# A nanobody against hydroxymyristoyl-ACP dehydratase

An aspartate sits on a helix of our target, its negative charge surrounded by leucines and an isoleucine. Around it lie a histidine and a proline on one side and a short strand on another. The protein is hydroxymyristoyl-ACP dehydratase from a Gammaproteobacteria bacterium, possibly just one domain of it.

Here is the target: MNNLPIELTAPIIVPRDHPSLADHFPSRPVAPGALVLDLMISAYLARFPQKKLVEIVVAKFLQPVAPAVVYTLTVSKGKNGSLVFKLLDANNHLLLTAAMRFEPR

And here is the starting nanobody, a VHH of 116 residues: EVQLVESGGGLVQAGGSLGLSCSASGLSVSNRTMGWYRQAPGKQREFVARIGILGSTYYADTVKGRFTISRDNAKNTVYLQMNSLKPEDTAVYYCSSSTYLSPTYWGQGTLVTVSS

Modelled complex:
Amino acid sequence: MNNLPIELTAPIIVPRDHPSLADHFPSRPVAPGALVLDLMISAYLARFPQKKLVEIVVAKFLQPVAPAVVYTLTVSKGKNGSLVFKLLDANNHLLLTAAMRFEPR
Amino acid sequence: EVQLVESGGGLVQAGGSLGLSCSASGLSVSNRTMGWYRQAPGKQREFVARIGILGSTYYADTVKGRFTISRDNAKNTVYLQMNSLKPEDTAVYYCSSSTYLSPTYWGQGTLVTVSS
Repeated sequence: MNNLPIELTAPIIVPRDHPSLADHFPSRPVAPGALVLDLMISAYLARFPQKKLVEIVVAKFLQPVAPAVVYTLTVSKGKNGSLVFKLLDANNHLLLTAAMRFEPR
Repeated sequence: EVQLVESGGGLVQAGGSLGLSCSASGLSVSNRTMGWYRQAPGKQREFVARIGILGSTYYADTVKGRFTISRDNAKNTVYLQMNSLKPEDTAVYYCSSSTYLSPTYWGQGTLVTVSS
């Protein structure tokens, strides 16, 4: 197990009434991947406002993200100066992982 | 100090168009979810439009297809283009900057009046 330093741990929730949800999956609402990524990036940049996003190297959407459920975001250092973003449910199941590069503004 | 300054409000006839601007200082609009809210006399402030860090846009149902939010990172400015205006759009419009889920900063607002 590699216990790389965690730069950020934060809750992520997509509000149930978010306008983008109604037309995506009306009978079984699932948050759009772009919205989930936006929320994760927003959480990081709120903590580190001196950074700017330069590149999303990879994003893997492993499980659907439901609205009104609280997930855990962790951000840790990855290879070659990138950061690894992981979204986890209450049972530590991985729903989304992404590698992203940020630079000073 | 963070400041959000709205401009572009005024009187417009129903069916007309109006463009609002929100100039930011003390924060970067590229690092924040930016949005527009409005408050009509005697009513609660309501959501109008939001633009995320990745550029995804979201609109209240009452304005979809008529309003467009956009952002110019180089000018540190957010815009709201309002087309096909109705008297029901009459309100004070506020620019907002959100940290994560909730607005943290607000402008002082700009009045839009739509006459019938």

All structures and effects on binding here are computed, judged from predicted interfaces and never measured. Numbering runs sequentially along each chain, without an antibody scheme.

That aspartate is the target's D38. At the start, it hydrogen-bonds to the backbone of binder residues I53 and L54 in CDR2. Nearby, the binder's Y58 lies against the target's H18, P19 and L35, while Y100 in CDR3 reaches the strand around the target's I12. Each round makes replacements in the best design so far, which we call the parent. Replaced residues always belong to the binder.

## CDR1 and CDR2 along the helix

Round 1 pairs G52→Y with Y58→K, both in CDR2. The glycine only grazes the target's D38, and the tyrosine rests on its H18, P19 and L35. Predicted affinity falls relative to the parent. The variant has no dependable pose to inspect, and we cannot divide the blame between the two replacements.

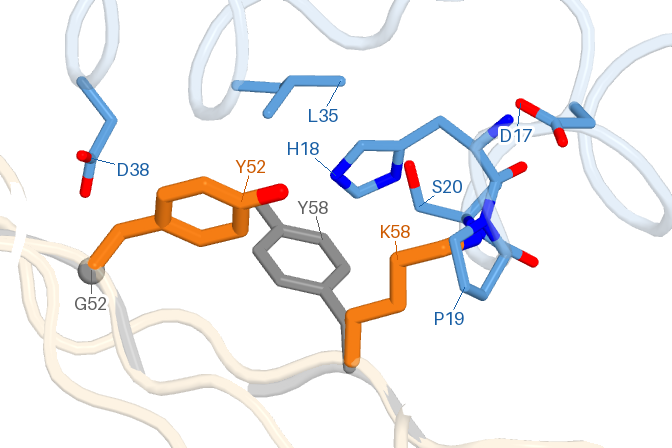
G52→Y and Y58→K laid onto the parent's pose near target H18, P19, L35 and D38, with old side chains gray, new ones orange and target residues blue. Only one of the repeated predictions is pictured each time, with dashes for its possible hydrogen bonds; some don't hold up in repeat predictions, and the text doesn't count them.

Round 2 makes G52→D alone, at that same glycine beside the target's D38. The predicted effect on binding is unfavorable. Again no pose is convincing, but a new carboxylate next to the target's own could well be repelled.

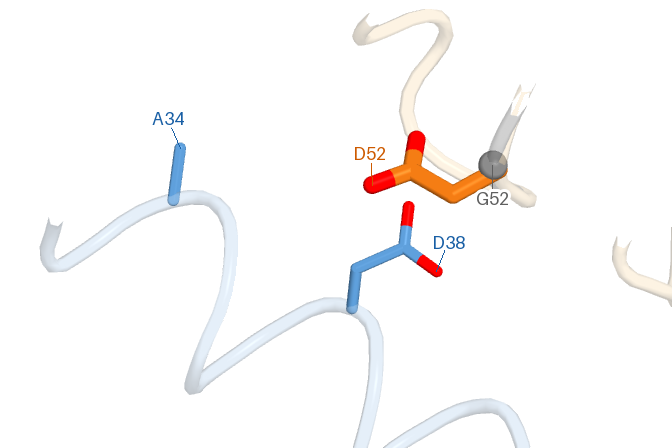
G52→D laid onto the parent's pose, with target A34 and D38.

Round 3 moves to CDR1 for T33→I, where the threonine hydrogen-bonds to the target's S42. Computed against the parent, the outcome is positive for binding. The isoleucine gives up that bond and packs against D38. Elsewhere, binder R50 settles on target H18, and binder Y58 bonds to the backbone of target L35, while Y100 loses its bond to the backbone of target P11. A nonpolar side chain may fit this spot better than a hydroxyl does. We carry I33 forward.

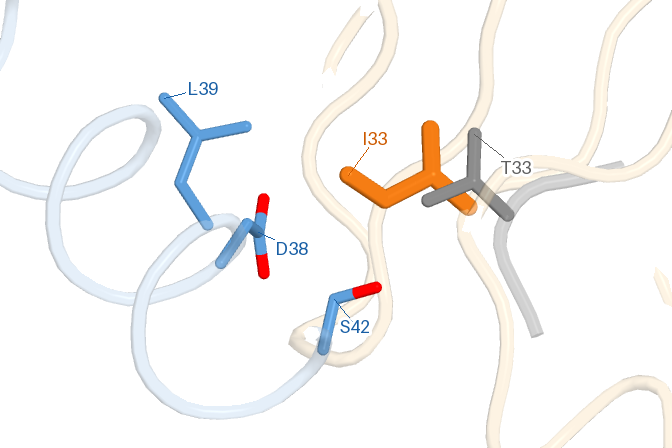
T33→I with target D38, L39 and S42.

Round 4 is Y58→L. In this parent, the tyrosine lies on the target's S20 and L35 and bonds to the L35 backbone. The variant's modelled affinity drops, and its placement is uncertain. Leucine is hydrophobic but has neither a flat ring nor a hydroxyl, so hydrophobicity alone seems insufficient here.

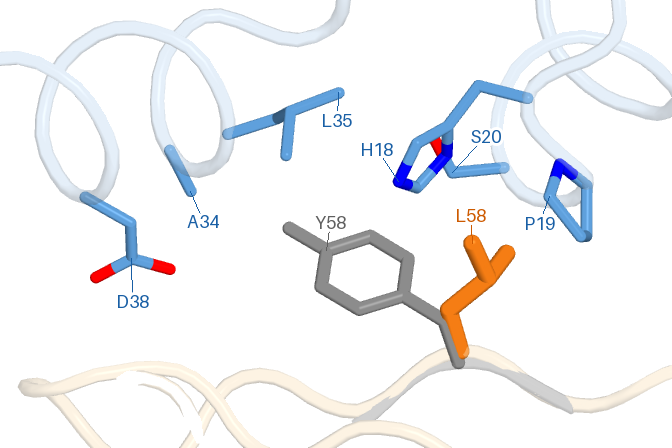
Y58→L laid onto the parent's pose, with target H18, P19, S20 and L35.

Round 5 makes L54→N in CDR2. The leucine nestles among the target's L37, D38, I41 and I56, with its backbone bonded to D38. The predicted effect is strongly unfavorable, and no reliable pose emerges. Asparagine is similar in size, but it probably pays heavily to bury a polar amide among these aliphatic side chains.

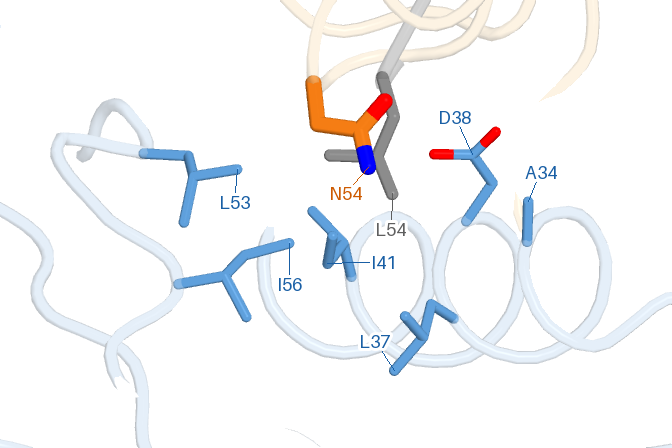
L54→N with target L37, D38, I41 and I56.

Round 6 takes Y58→K by itself, removing the ring that rests on the target's S20 and L35. Against the parent, the computed result is sharply negative. The complex cannot be placed with confidence. A flexible, charged chain is presumably a poor substitute for the ring, and this replacement could have been enough to explain round 1.

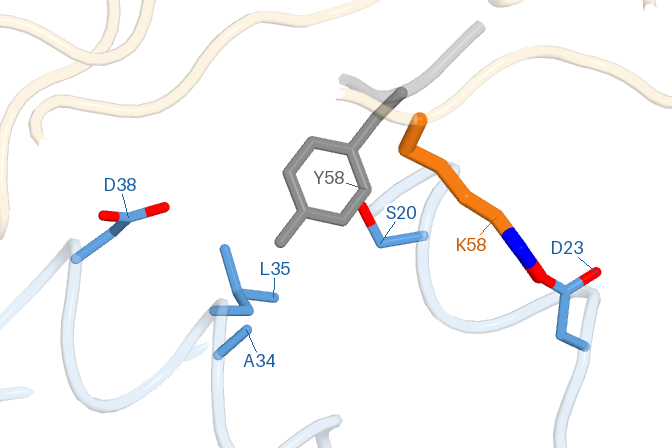
Y58→K with target S20, A34, L35 and D38.

Round 7 combines G52→Y and S56→N in CDR2. The glycine brushes the target's D38, and the serine brushes A34 and D38. Predicted affinity rises. Y52 now hydrogen-bonds to the target's H18 and packs on H18, L35 and D38, while N56 only skims A34. Binder R50 lets go of H18, and Y58 trades its backbone bond to L35 for packing on target P19. Binder S28 reaches target R105, and Y100 recovers its bond to P11.

The tyrosine appears to fill space that glycine leaves empty, without the charge that aspartate brings. Still, neither replacement is tested alone, so the credit stays with the pair, and both enter the parent.

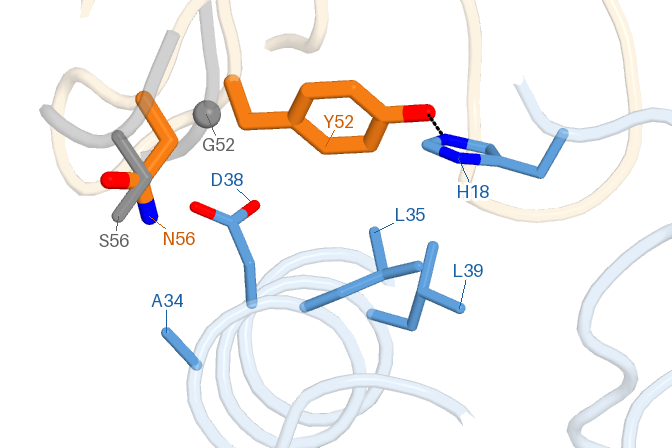
G52→Y and S56→N with target H18, A34, L35 and D38.

## The histidine side and the rim

Round 8 repeats Y58→K in this new setting, where the tyrosine covers the target's H18, P19 and S20. The predicted effect on binding is heavily unfavorable. This time we have a pose, and the lysine makes no lasting contact with the target. In CDR3, T99 also slips off target A46. Evidently the new ring at 52 does not make up for losing the one at 58.

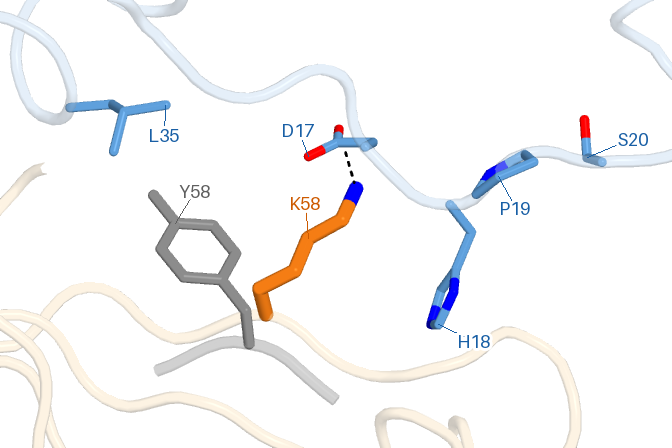
Y58→K with target D17, H18, P19, S20 and L35.

Round 9 is S28→T in CDR1, where the serine leans on the target's last residue, R105. The computed outcome is about flat for binding. Threonine makes the same contact, and its extra methyl seems to add little at this edge. The parent keeps serine.

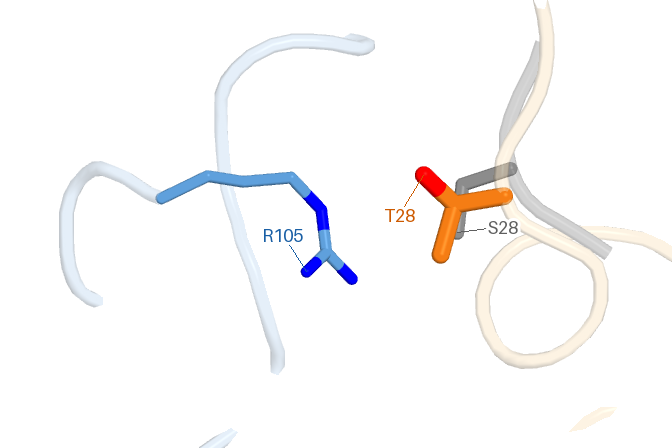
S28→T with target R105.

Round 10 makes Y58→R, again removing the ring from the target's H18, P19 and S20. Predicted affinity goes down. The arginine forms a salt bridge with target D17, binder Y52 picks up target L39, and binder N56 bonds to D38. But Y52 loses its hold on H18, and S28 leaves R105. A salt bridge at the rim, competing with water, apparently cannot repay the lost aromatic packing.

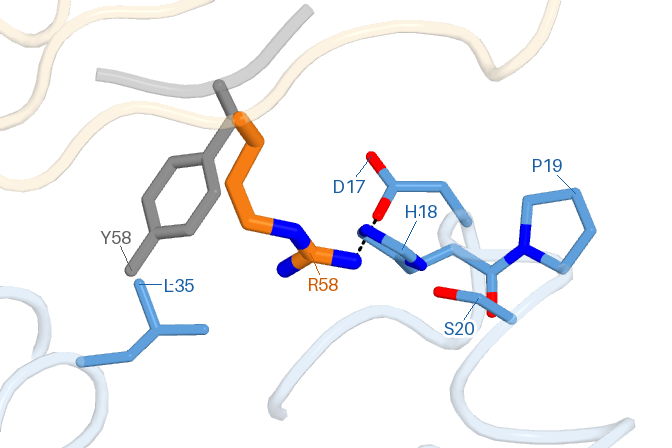
Y58→R with target D17, H18, P19 and S20.

## CDR3 and its neighbors across the helix

Round 11 makes S102→G in CDR3, at a serine with no persistent target contact. The predicted effect is favorable. Glycine makes no contact either, and the differences appear elsewhere. Binder Y52 gains target L39, and N56 bonds to D38 and the backbone of target A34, while S28 leaves R105. Perhaps glycine lets the loop relax, though the contacts do not establish that. G102 joins the parent.

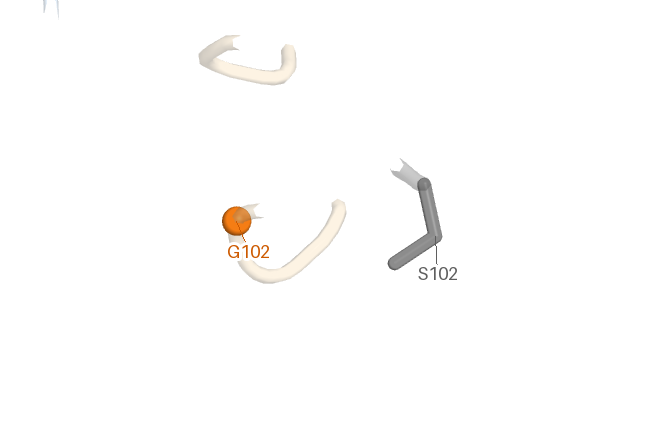
S102→G, with the old binder laid onto the new pose and no target residue close enough to draw.

Round 12 is I33→Q in CDR1, where the isoleucine by now just grazes the target's S42. Computed against the parent, the result is negative. Glutamine only brushes L39 and S42. Binder Y52 loses L39, I53 loses target L45, and N56 loses its bond to A34, while binder D61 comes near the like charge of target D23. Since isoleucine outdoes both threonine and glutamine, it may help by positioning the neighboring loop.

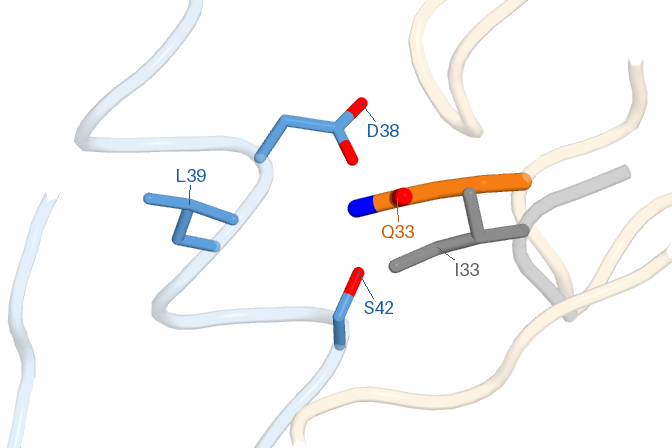
I33→Q with target D38, L39 and S42.

Round 13 pairs Y59→F in CDR2 with L101→V in CDR3. The old residues lightly touch the target's P19 and P11, respectively. Modelled affinity falls steeply. F59 still skims P19, and V101 skims A46. Binder Y100 gains a backbone bond to target S42, but Y52 loses L39 and N56 loses its bonds to A34 and D38. These modest shifts hardly explain so large a drop, and we cannot assign it to either replacement.

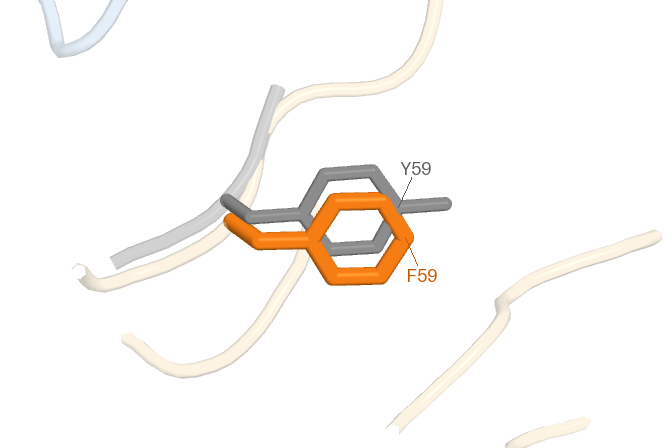
Y59→F, with no target residue close enough to draw.

Round 14 makes Y100→F in CDR3. The tyrosine bonds to the backbone of the target's P11 and I13 and packs on I12, L39, S42 and A43. The predicted effect is strongly unfavorable. Phenylalanine still packs, now on P11, I12, I13 and L39, but the hydrogen bonds are gone. So are binder Y52's contact with L39 and N56's bonds. Only a hydroxyl has been removed, which suggests that it fastens the ring to the strand.

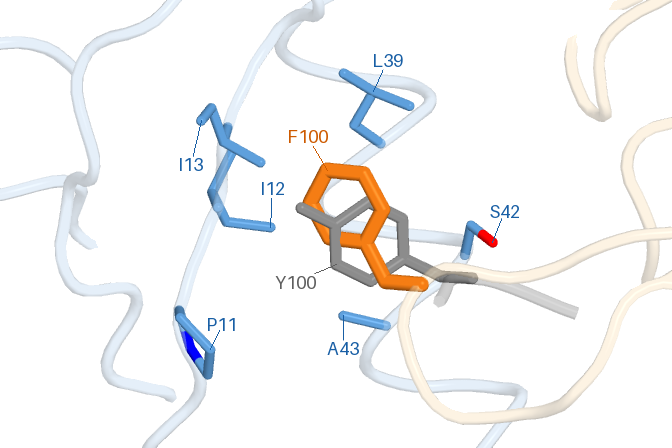
Y100→F with target P11, I12, I13, L39, S42 and A43.

## The helix face and the loop beyond it

Round 15 is I53→N in CDR2. The isoleucine packs on the target's S42 and L45, with its backbone bonded to D38. The computed outcome is negative for binding. Asparagine keeps the backbone bond and the L45 contact, and adds a hydrogen bond to S42. Binder I33 also meets S42, while D61 again approaches target D23. The new bond probably fails to offset the loss of nonpolar surface against the helix.

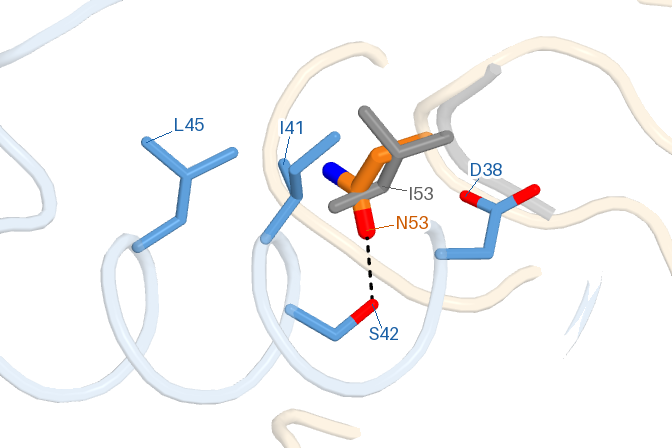
I53→N with target D38, I41, S42 and L45.

Round 16 makes N56→Y in CDR2, where the asparagine bonds to the target's D38 and A34 backbone. Predicted affinity declines. The tyrosine packs on A34 but makes neither bond. Binder Y52 loses L39 and Y58 loses L35, although Y100 gains packing on P11 and a backbone bond to S42. A bulky ring here may crowd its neighbors, where a small polar residue fits.

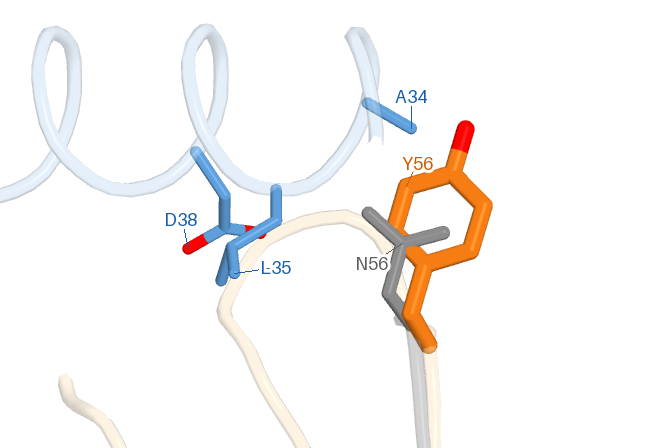
N56→Y with target A34, L35 and D38.

Round 17 is I53→K, at the isoleucine that covers the target's S42 and L45 and bonds through its backbone to D38. The predicted effect is severely unfavorable, with no trustworthy pose. Despite the acidic D38 nearby, this position seems to prefer a nonpolar side chain, with a charge tolerated even less than an amide.

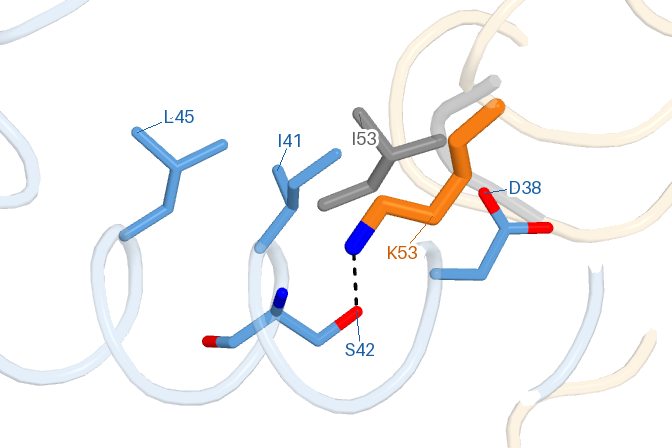
I53→K with target D38, I41, S42 and L45.

Round 18 makes R32→Y in CDR1, at an arginine with no stable target contact. Against the parent, the computed outcome is positive. The tyrosine only grazes the target's P49. Binder Y100 gains a backbone bond to S42, while Y52 loses L39, I53 loses L45 and L54 loses L37. These contacts do not explain the gain, which may come from the shape of CDR1. Y32 is kept.

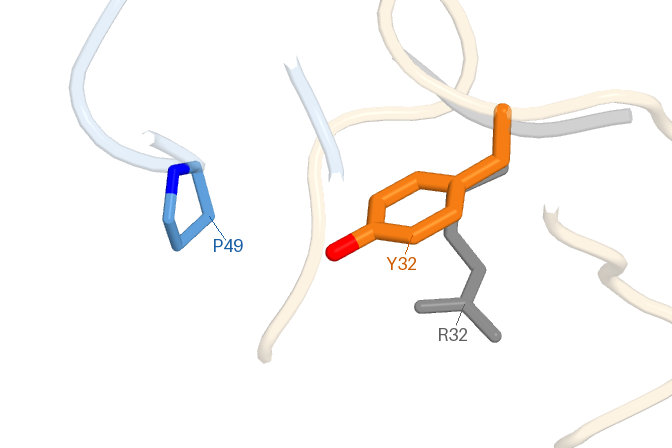
R32→Y with target P49.

## The whole interface

The best design is the one from round 18, carrying R32→Y, T33→I, G52→Y, S56→N and S102→G. It has a confidently modelled interface and is predicted to bind far better than the start.

Its sequence is: EVQLVESGGGLVQAGGSLGLSCSASGLSVSNYIMGWYRQAPGKQREFVARIYILGNTYYADTVKGRFTISRDNAKNTVYLQMNSLKPEDTAVYYCSSSTYLGPTYWGQGTLVTVSS

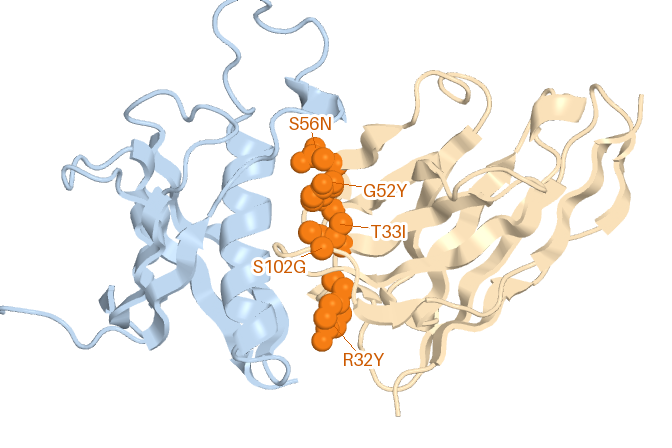
The final complex, with the target pale blue, the binder pale orange and side chains that differ from the start as orange spheres.

So what does this target want? The predictions favor a binder that offers D38 backbone hydrogen bonds from positions 53 and 54, with aliphatic side chains at both. Binder I53 covers target I41 and S42, and binder L54 meets target I41 and I56. They favor tyrosine at 58, over the target's H18, P19 and S20, and tyrosine at 100, hydroxyl included, between the helix and the target's I12. Tyrosine at 52, bonded to H18, is favored together with asparagine at 56.

At the edges of the final model, binder S28 and S30 bond to target R105, and N31 bonds to the backbone of target P49 and K51. Binder T99 rests on target A46, and framework F47 on target P19. The predictions also favor tyrosine at 32, isoleucine at 33 and glycine at 102, although these touch little of the target.

They disfavor an acid at 52, polar or charged replacements at 53, an amide at 33 or 54, a bulky ring at 56, and the pairing of F59 with V101. At 58, leucine, lysine and arginine all lower predicted binding, even when the replacement brings a new salt bridge.